The target is a phage tail collar domain-containing protein, or possibly one domain of it: MEPFLGQISVFPYSFAPQGWAWCEGQVLPVAQNQALFSLLGSQFGGDGTKTFVLPNLKKQDDALGEGLRYAIAMEGTFPNRD

The starting design is a 66-residue minibinder: SFPLSPEEMRRLAKEYGPSLIEEAEAMGDPLAVEVQRFLVELYTEGEIDLEVVGKKLKARVEAFRQ

The predicted pose of the binder on its target:
């Protein structure tokens, strides 16, 4: 089953599953992530033209404990808004 | 907040929630199963506030461990 692009989930693994990135406030180039940028925009940071930022949920990860961490789907079905 | 709208979150829970739970069950990790079930519940309610989700998830995990 393919997730929605931009979906947030939580995993107990030491690695981010294939197609996911941990939510650590990473700066990403818009050129290589245009679909994800169209969903996120610059609401988490970035210059809004060449870069944008993933959510930074490290405080939330620390509060969860138990090895649980928030991740965002970097690949997946684009949400239909038509 | 979550990057998807409440409507998109509800649709995600309905269409993909069962598969996410089944996948976690197949891995045999009881904590992963509990986490996925809880997230599906929150998505079904349309909750998009990450602070609220985090607090509720922490409480659910703590209860699960007891």
């Amino acid at each position: 089953m393919e997730p929605f692009l931009g979906q947030i989930s939580v995993f107990p693994y030491s690695f981010a599953p294939q197609g996911w990135a941990w939510c650590e406030g990473q700066v990403l180039p818009v050129a290589q992530n245009q679909a994800l940028f169209s969903l996120l925009g610059s609401q988490f940071g970035g210059d809004g033209t060449k870069t944008f930022v993933l959510p930074n949920l490290k405080k939330q990860d620390d509060a969860l404990g138990e090895g649980l961490r928030y991740a965002i789907a970097m690949e997946g079905t684009f949400p239909n808004r038509d | 907040s979550f990057p998807l709208s409440p409507e998109e979150m509800r649709r995600l829970a309905k269409e993909y929630g069962p598969s996410l739970i089944e996948e976690a069950e197949a891995m045999g990790d009881p904590l992963a199963v509990e986490v996925q079930r809880f997230l599906v519940e929150l998505y079904t309610e349309g909750e998009i506030d990450l602070e609220v989700v985090g607090k509720k998830l922490k409480a659910r995990v703590e209860a699960f461990r007891q």

The site runs from the target's N-terminal loop (Met1 to Leu5) along a strand carrying Ile8, Ser9 and Val10, and on to Pro12 and Tyr13. It also takes in a patch around Leu57, Leu64, Leu68 and Tyr70, and the tail around Pro79 and Arg81. The binder meets it with three helices and its own N-terminal loop.

All structures and binding changes here are computed by a model, not measured. Each mutant is compared with the baseline, the best design so far, and its replacements carry forward only if it becomes the new baseline.

## Two positions on helix 1

What happens with lysine in place of the binder's Glu8 and valine in place of its Tyr16? The modelled interaction gets weaker. In the baseline, Glu8 forms a salt bridge with target Arg81, and Tyr16 lies against target Met1 and Phe4. The mutant cannot be placed reliably, but either charge reversal or lost aromatic surface could be responsible.

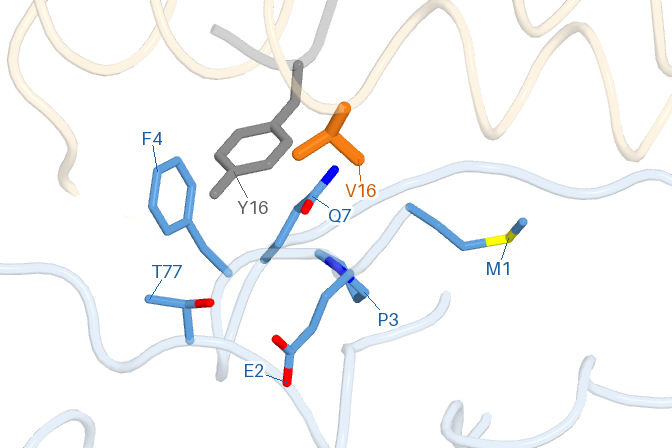
Valine (orange) in place of Tyr16 (gray), with target residues in blue, including Met1 and Phe4. Dashes in these pictures mark polar contacts in a single prediction; some don't hold up in repeat predictions, and the text doesn't count them.

## Adding glutamates

What about glutamate in place of the binder's Phe2, Leu12 and Lys55? The calculation disfavors the set. Phe2 ordinarily touches target Ile8 and Leu12 touches target Phe4, while Lys55 has no steady partner. The new geometry is uncertain, though charges probably suit those greasy neighbors poorly.

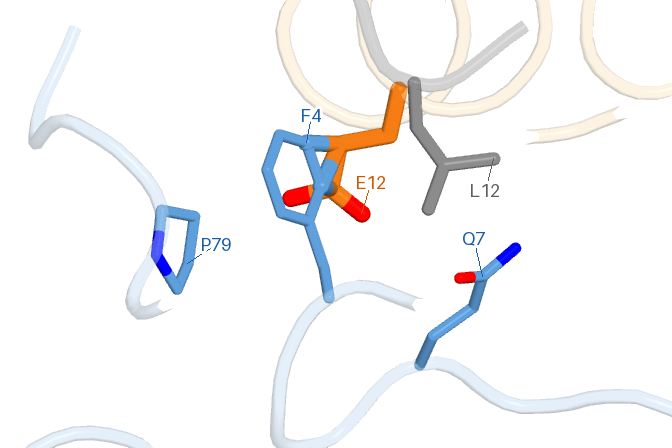
Glutamate in place of Leu12, near target Phe4 and Pro79.

## Valine on helix 3

Does valine in place of the binder's Glu51 matter? It brings a predicted loss. Glu51 has no consistent target contact and the mutant has no dependable pose, so contacts don't explain this.

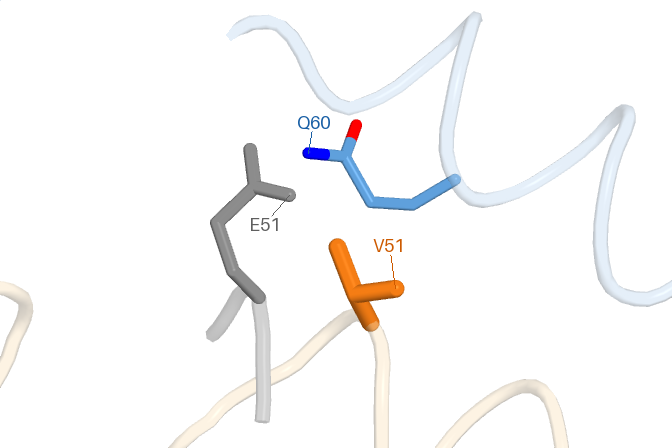
Valine in place of Glu51, beside target Gln60.

## Around the first turn

How does the binder fare with arginine in place of Met27 and phenylalanine in place of Leu31? The pair is predicted to be damaging. Met27 rests on target Tyr13, and Leu31 on target Leu68. Added charge or bulk may disturb this packing, although the mutant's position is unresolved.

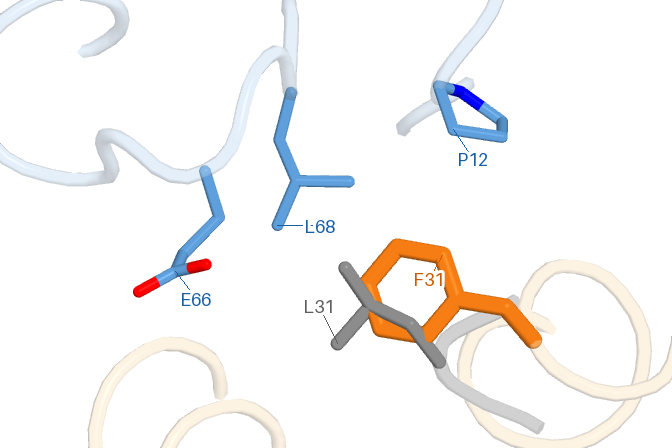
Phenylalanine in place of Leu31, near target Pro12 and Leu68.

## Lysine at 31

And lysine alone in place of the binder's Leu31? This is disfavored too. No reliable complex emerges, but target Leu68 plausibly prefers a nonpolar neighbor to a flexible, charged one.

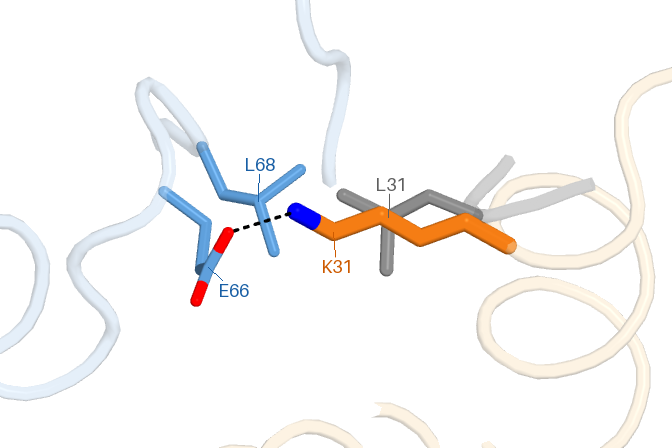
Lysine in place of Leu31, near target Glu66 and Leu68.

## A ring in the loop

What does phenylalanine do in place of the binder's Leu4? It gives a predicted gain and becomes the baseline. Leucine touches target Phe4 and Pro79; the ring keeps both and also reaches target Leu39 and Arg81. Its broad, flat face seems to fill this corner more completely.

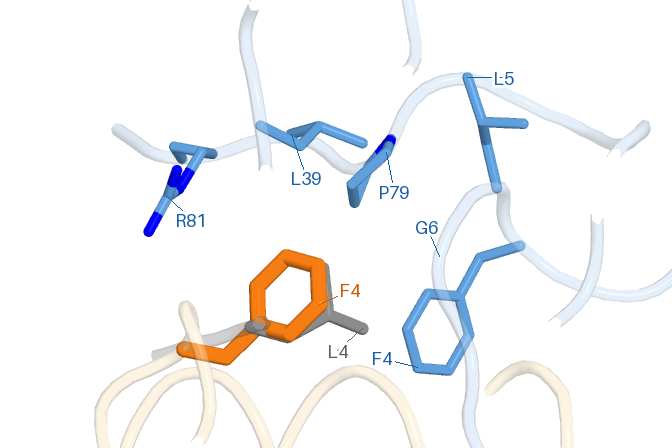
Phenylalanine in place of Leu4, among target Phe4, Leu39, Pro79 and Arg81.

## A pair of leucines

What if the binder has leucine in place of both Phe4 and Gly54? The modelled interaction gets much weaker, with no trustworthy pose. Besides removing the ring, this adds bulk where Gly54's backbone hydrogen-bonds to target Tyr70. The drop exceeds the earlier gap between leucine and phenylalanine alone, hinting at crowding at position 54.

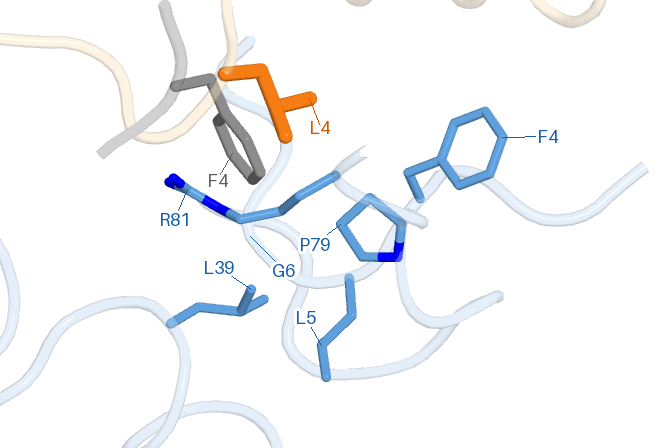
Leucine in place of binder Phe4, near target Phe4, Leu39 and Pro79.

## A pair of aspartates

How about aspartate in place of the binder's Phe4 and Arg11? The result is a predicted loss. Arg11 normally hydrogen-bonds to the backbone of target Asn80. The mutant's arrangement is unclear, but aspartate can mimic neither that donor nor the ring's packing.

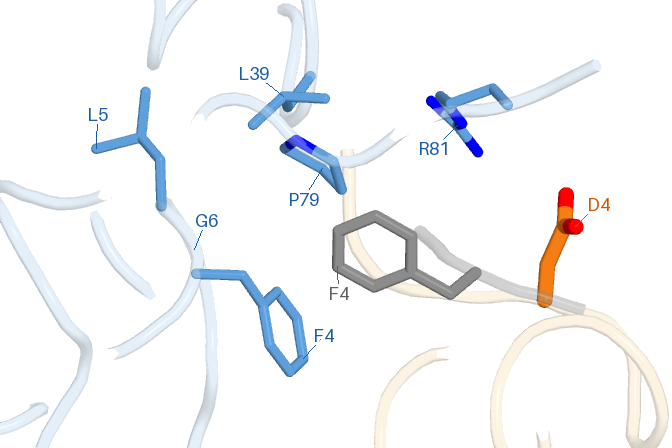
Aspartate in place of binder Phe4, overlaid on the earlier pose near target Pro79 and Arg81.

## Across helices 1 and 2

What comes of isoleucine in place of the binder's Met9, arginine in place of Leu20 and threonine in place of Val40? The calculation favors this mutant, and all three enter the baseline.

Leu20 only grazes target Gln7 and Trp20, whereas Arg20 lies along target Pro3 and Gln7 and hydrogen-bonds to the backbone of target Met1. Ile9 has less contact with target Phe4 than methionine does, and position 40 stays without a steady partner. Elsewhere, binder Glu8 gains packing against target Arg81, and binder Tyr16 loses touch with target Thr77. Arginine's reach and polar tip offer a plausible explanation, but its effect is not isolated.

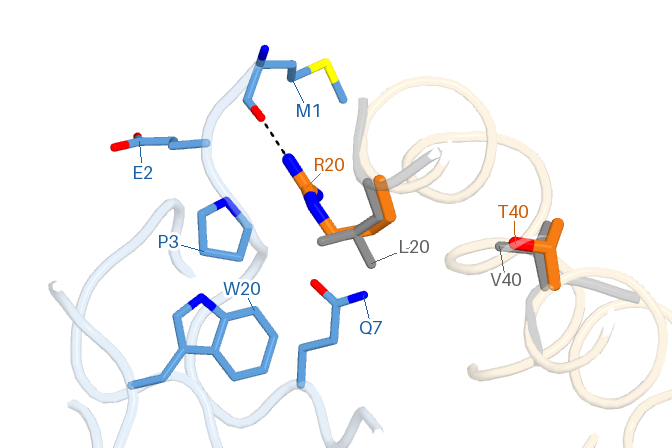
Arginine in place of Leu20 and threonine in place of Val40, with target Met1, Pro3 and Gln7.

## Shifting polarity

Can the binder take isoleucine in place of Ser1, aspartate in place of Val35 and glutamine in place of Leu50? Together they bring a large predicted loss and no credible docking. Ser1 only brushes the target, but Val35 covers target Val10 and Leu50 meets target Leu57. Burying polar groups there is probably costly.

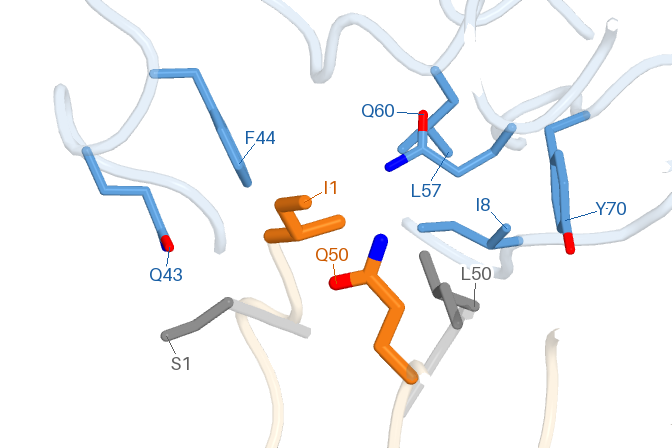
Glutamine in place of Leu50 and isoleucine in place of Ser1, overlaid on the earlier pose with target Gln43, Leu57 and Tyr70.

## One positive charge for another

Does lysine in place of the binder's Arg37 make a difference? It is strongly disfavored by the calculation. Neither side chain steadily touches the target. Binder Arg11 loses its packing against target Asn80, but that hardly explains so large an effect.

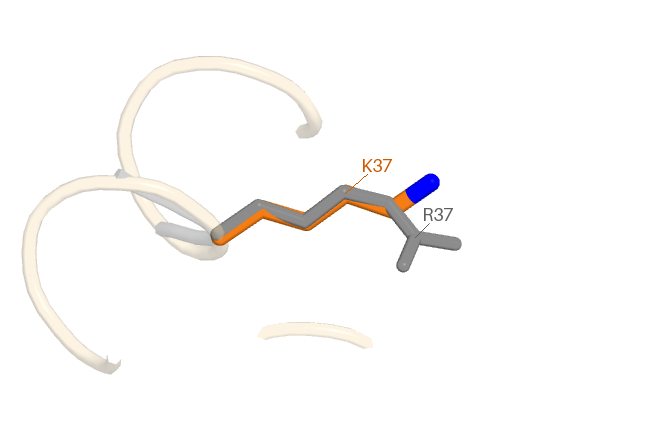
Lysine in place of Arg37, with no target residue close enough to draw.

## Positions 16 and 20

What follows from lysine in place of the binder's Tyr16 and leucine in place of Arg20? Predicted binding falls sharply. Tyr16 spans target Met1, Pro3 and Phe4, and Arg20 holds the same loop. Either replacement could loosen that grip, though the mutant's contacts are uncertain.

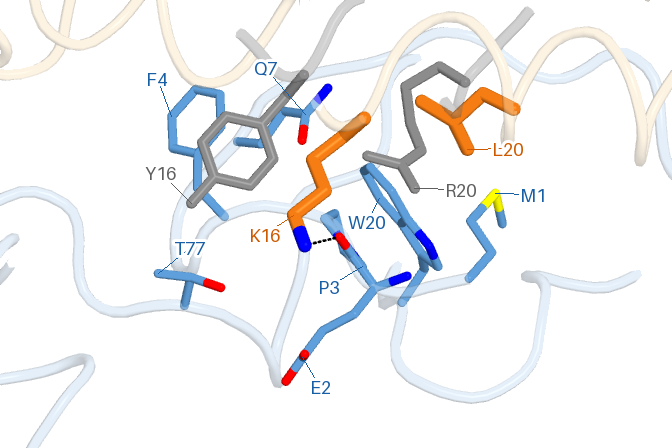
Lysine in place of Tyr16 and leucine in place of Arg20, near target Met1, Pro3 and Phe4.

## Tryptophan and glutamine

What about tryptophan in place of the binder's Phe4, with glutamine in place of Glu15? This is predicted to be very damaging, and no clear pose results. Glu15 merely skims target Met1. Tryptophan may be too big for the space by target Pro79 and Arg81, but the replacements are not tested separately.

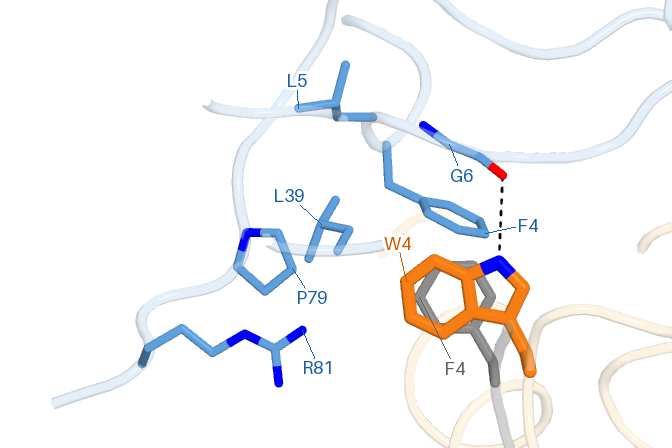
Tryptophan in place of binder Phe4, near target Phe4, Pro79 and Arg81.

## Neighbors in the loop

How do serine in place of the binder's Pro3 and leucine in place of its Phe4 fare? The calculation strongly disfavors them. Pro3 sits against target Leu40, and its backbone hydrogen-bonds to target Arg81. A floppier loop with less packing is one possible cause, with no firm structure to check.

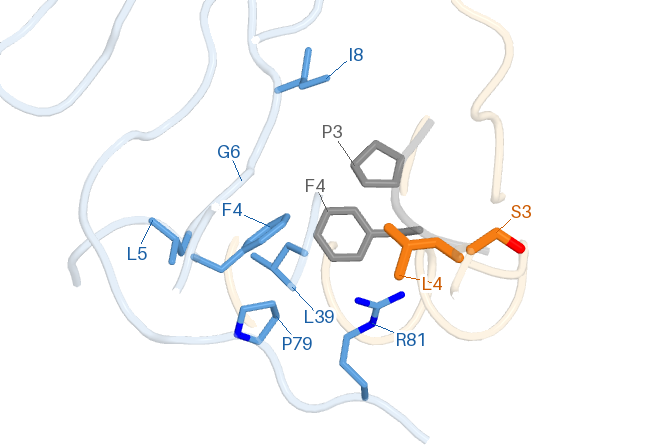
Serine and leucine in place of binder Pro3 and Phe4, overlaid on the earlier pose near target Leu39, Pro79 and Arg81.

## Moving a ring

What if the binder has glycine in place of Phe4 and phenylalanine in place of Ala32? The predicted loss is large, and the placement doubtful. Glycine offers none of the ring's packing, while phenylalanine may not fit where little Ala32 nestles against target Pro12 and Tyr13.

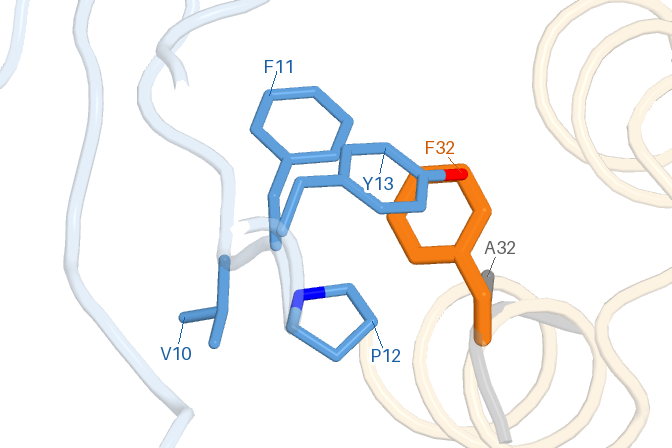
Phenylalanine in place of Ala32, overlaid on the earlier pose near target Pro12 and Tyr13.

## Lysine at 16

What does lysine in place of the binder's Tyr16 do by itself? The modelled interaction gets far weaker, even with Arg20 retained. The new contacts cannot be read reliably, but lysine, like valine earlier, presumably cannot cover target Met1, Pro3 and Phe4 as a ring does.

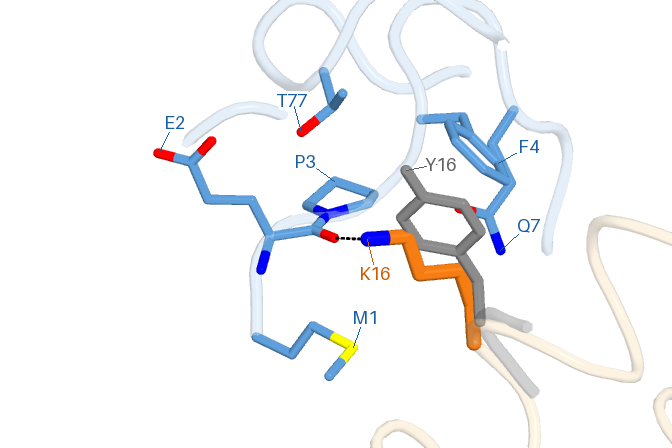
Lysine in place of Tyr16, near target Met1, Pro3 and Phe4.

## Exchanging two glutamates

What happens with glutamine in place of the binder's Glu15 and aspartate in place of Glu51? A large predicted gain makes this the baseline.

Gln15 only skims target Met1, as glutamate does. Asp51, however, hydrogen-bonds to target Gln60, where Glu51 has no steady partner. Elsewhere in the binder, Arg20 gains a hydrogen bond to target Gln7, Lys58 gains one to the backbone of target Leu64, and Leu50 settles against target Tyr70. The shorter acid may hold its carboxylate in a better position, something the earlier valine cannot offer, although Gln15 may also contribute.

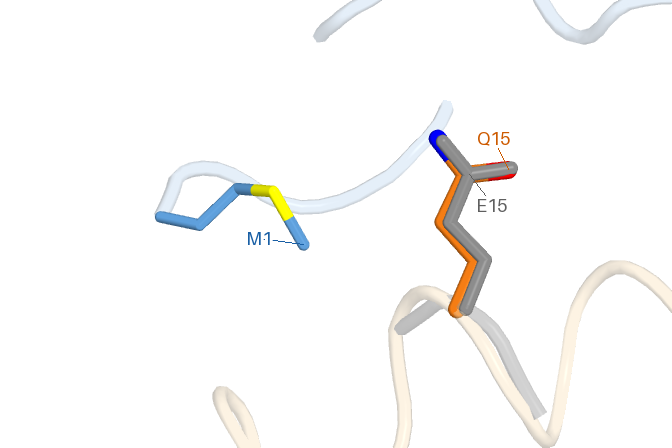
Glutamine in place of Glu15, beside target Met1.

## Leucine and two aromatics

How does the binder respond to leucine in place of Asp29, phenylalanine in place of Leu39 and tyrosine in place of Val53? The set is predicted to be highly damaging. Asp29 touches target Tyr13, Leu39 lies over target Ser9 and Val10, and Val53 just reaches target Tyr70. Crowding is plausible, though the resulting complex is poorly defined.

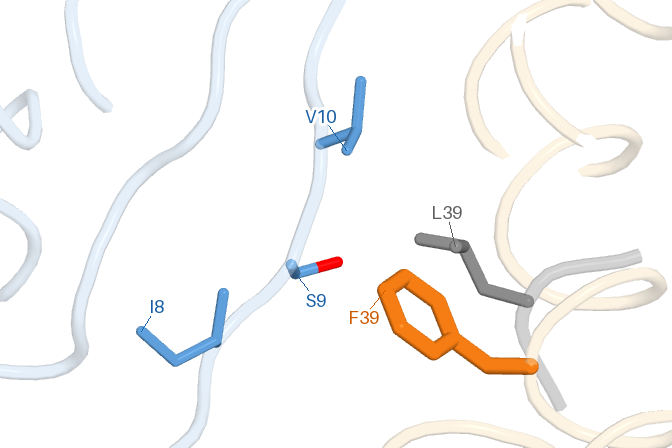
Phenylalanine in place of binder Leu39, overlaid on the earlier pose by target Ile8, Ser9 and Val10.

## What this target wants

The best design, strongly favored over the start by the calculation, is: SFPFSPEEIRRLAKQYGPSRIEEAEAMGDPLAVEVQRFLTELYTEGEIDLDVVGKKLKARVEAFRQ

It carries the replacements Phe4, Ile9, Gln15, Arg20, Thr40 and Asp51.

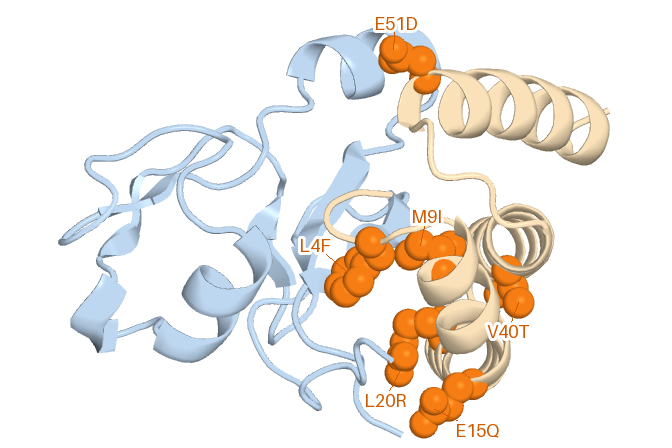
The final complex, with the target pale blue, the binder pale orange and side chains that differ from the start as orange spheres.

The predictions most clearly favor two aromatic residues on the binder, both supported by single replacements: phenylalanine at 4, against target Phe4, Pro79 and Arg81, and tyrosine at 16, over the target's N-terminal loop. Leucine is also preferred to lysine at binder position 31.

Combined replacements give less direct evidence. They favor keeping the binder's Pro3, small residues at 32 and 54, and aliphatic side chains at 12, 35, 39 and 50. Around this nonpolar center, the favored design uses Arg20 to reach target Met1 and Gln7, Asp51 for target Gln60, Glu8 for target Arg81 and Arg11 for target Asn80.

The predictions argue against charges on the nonpolar patches and extra bulk where the fit is already close. They also favor keeping binder Arg37, even though it has no steady contact with the target.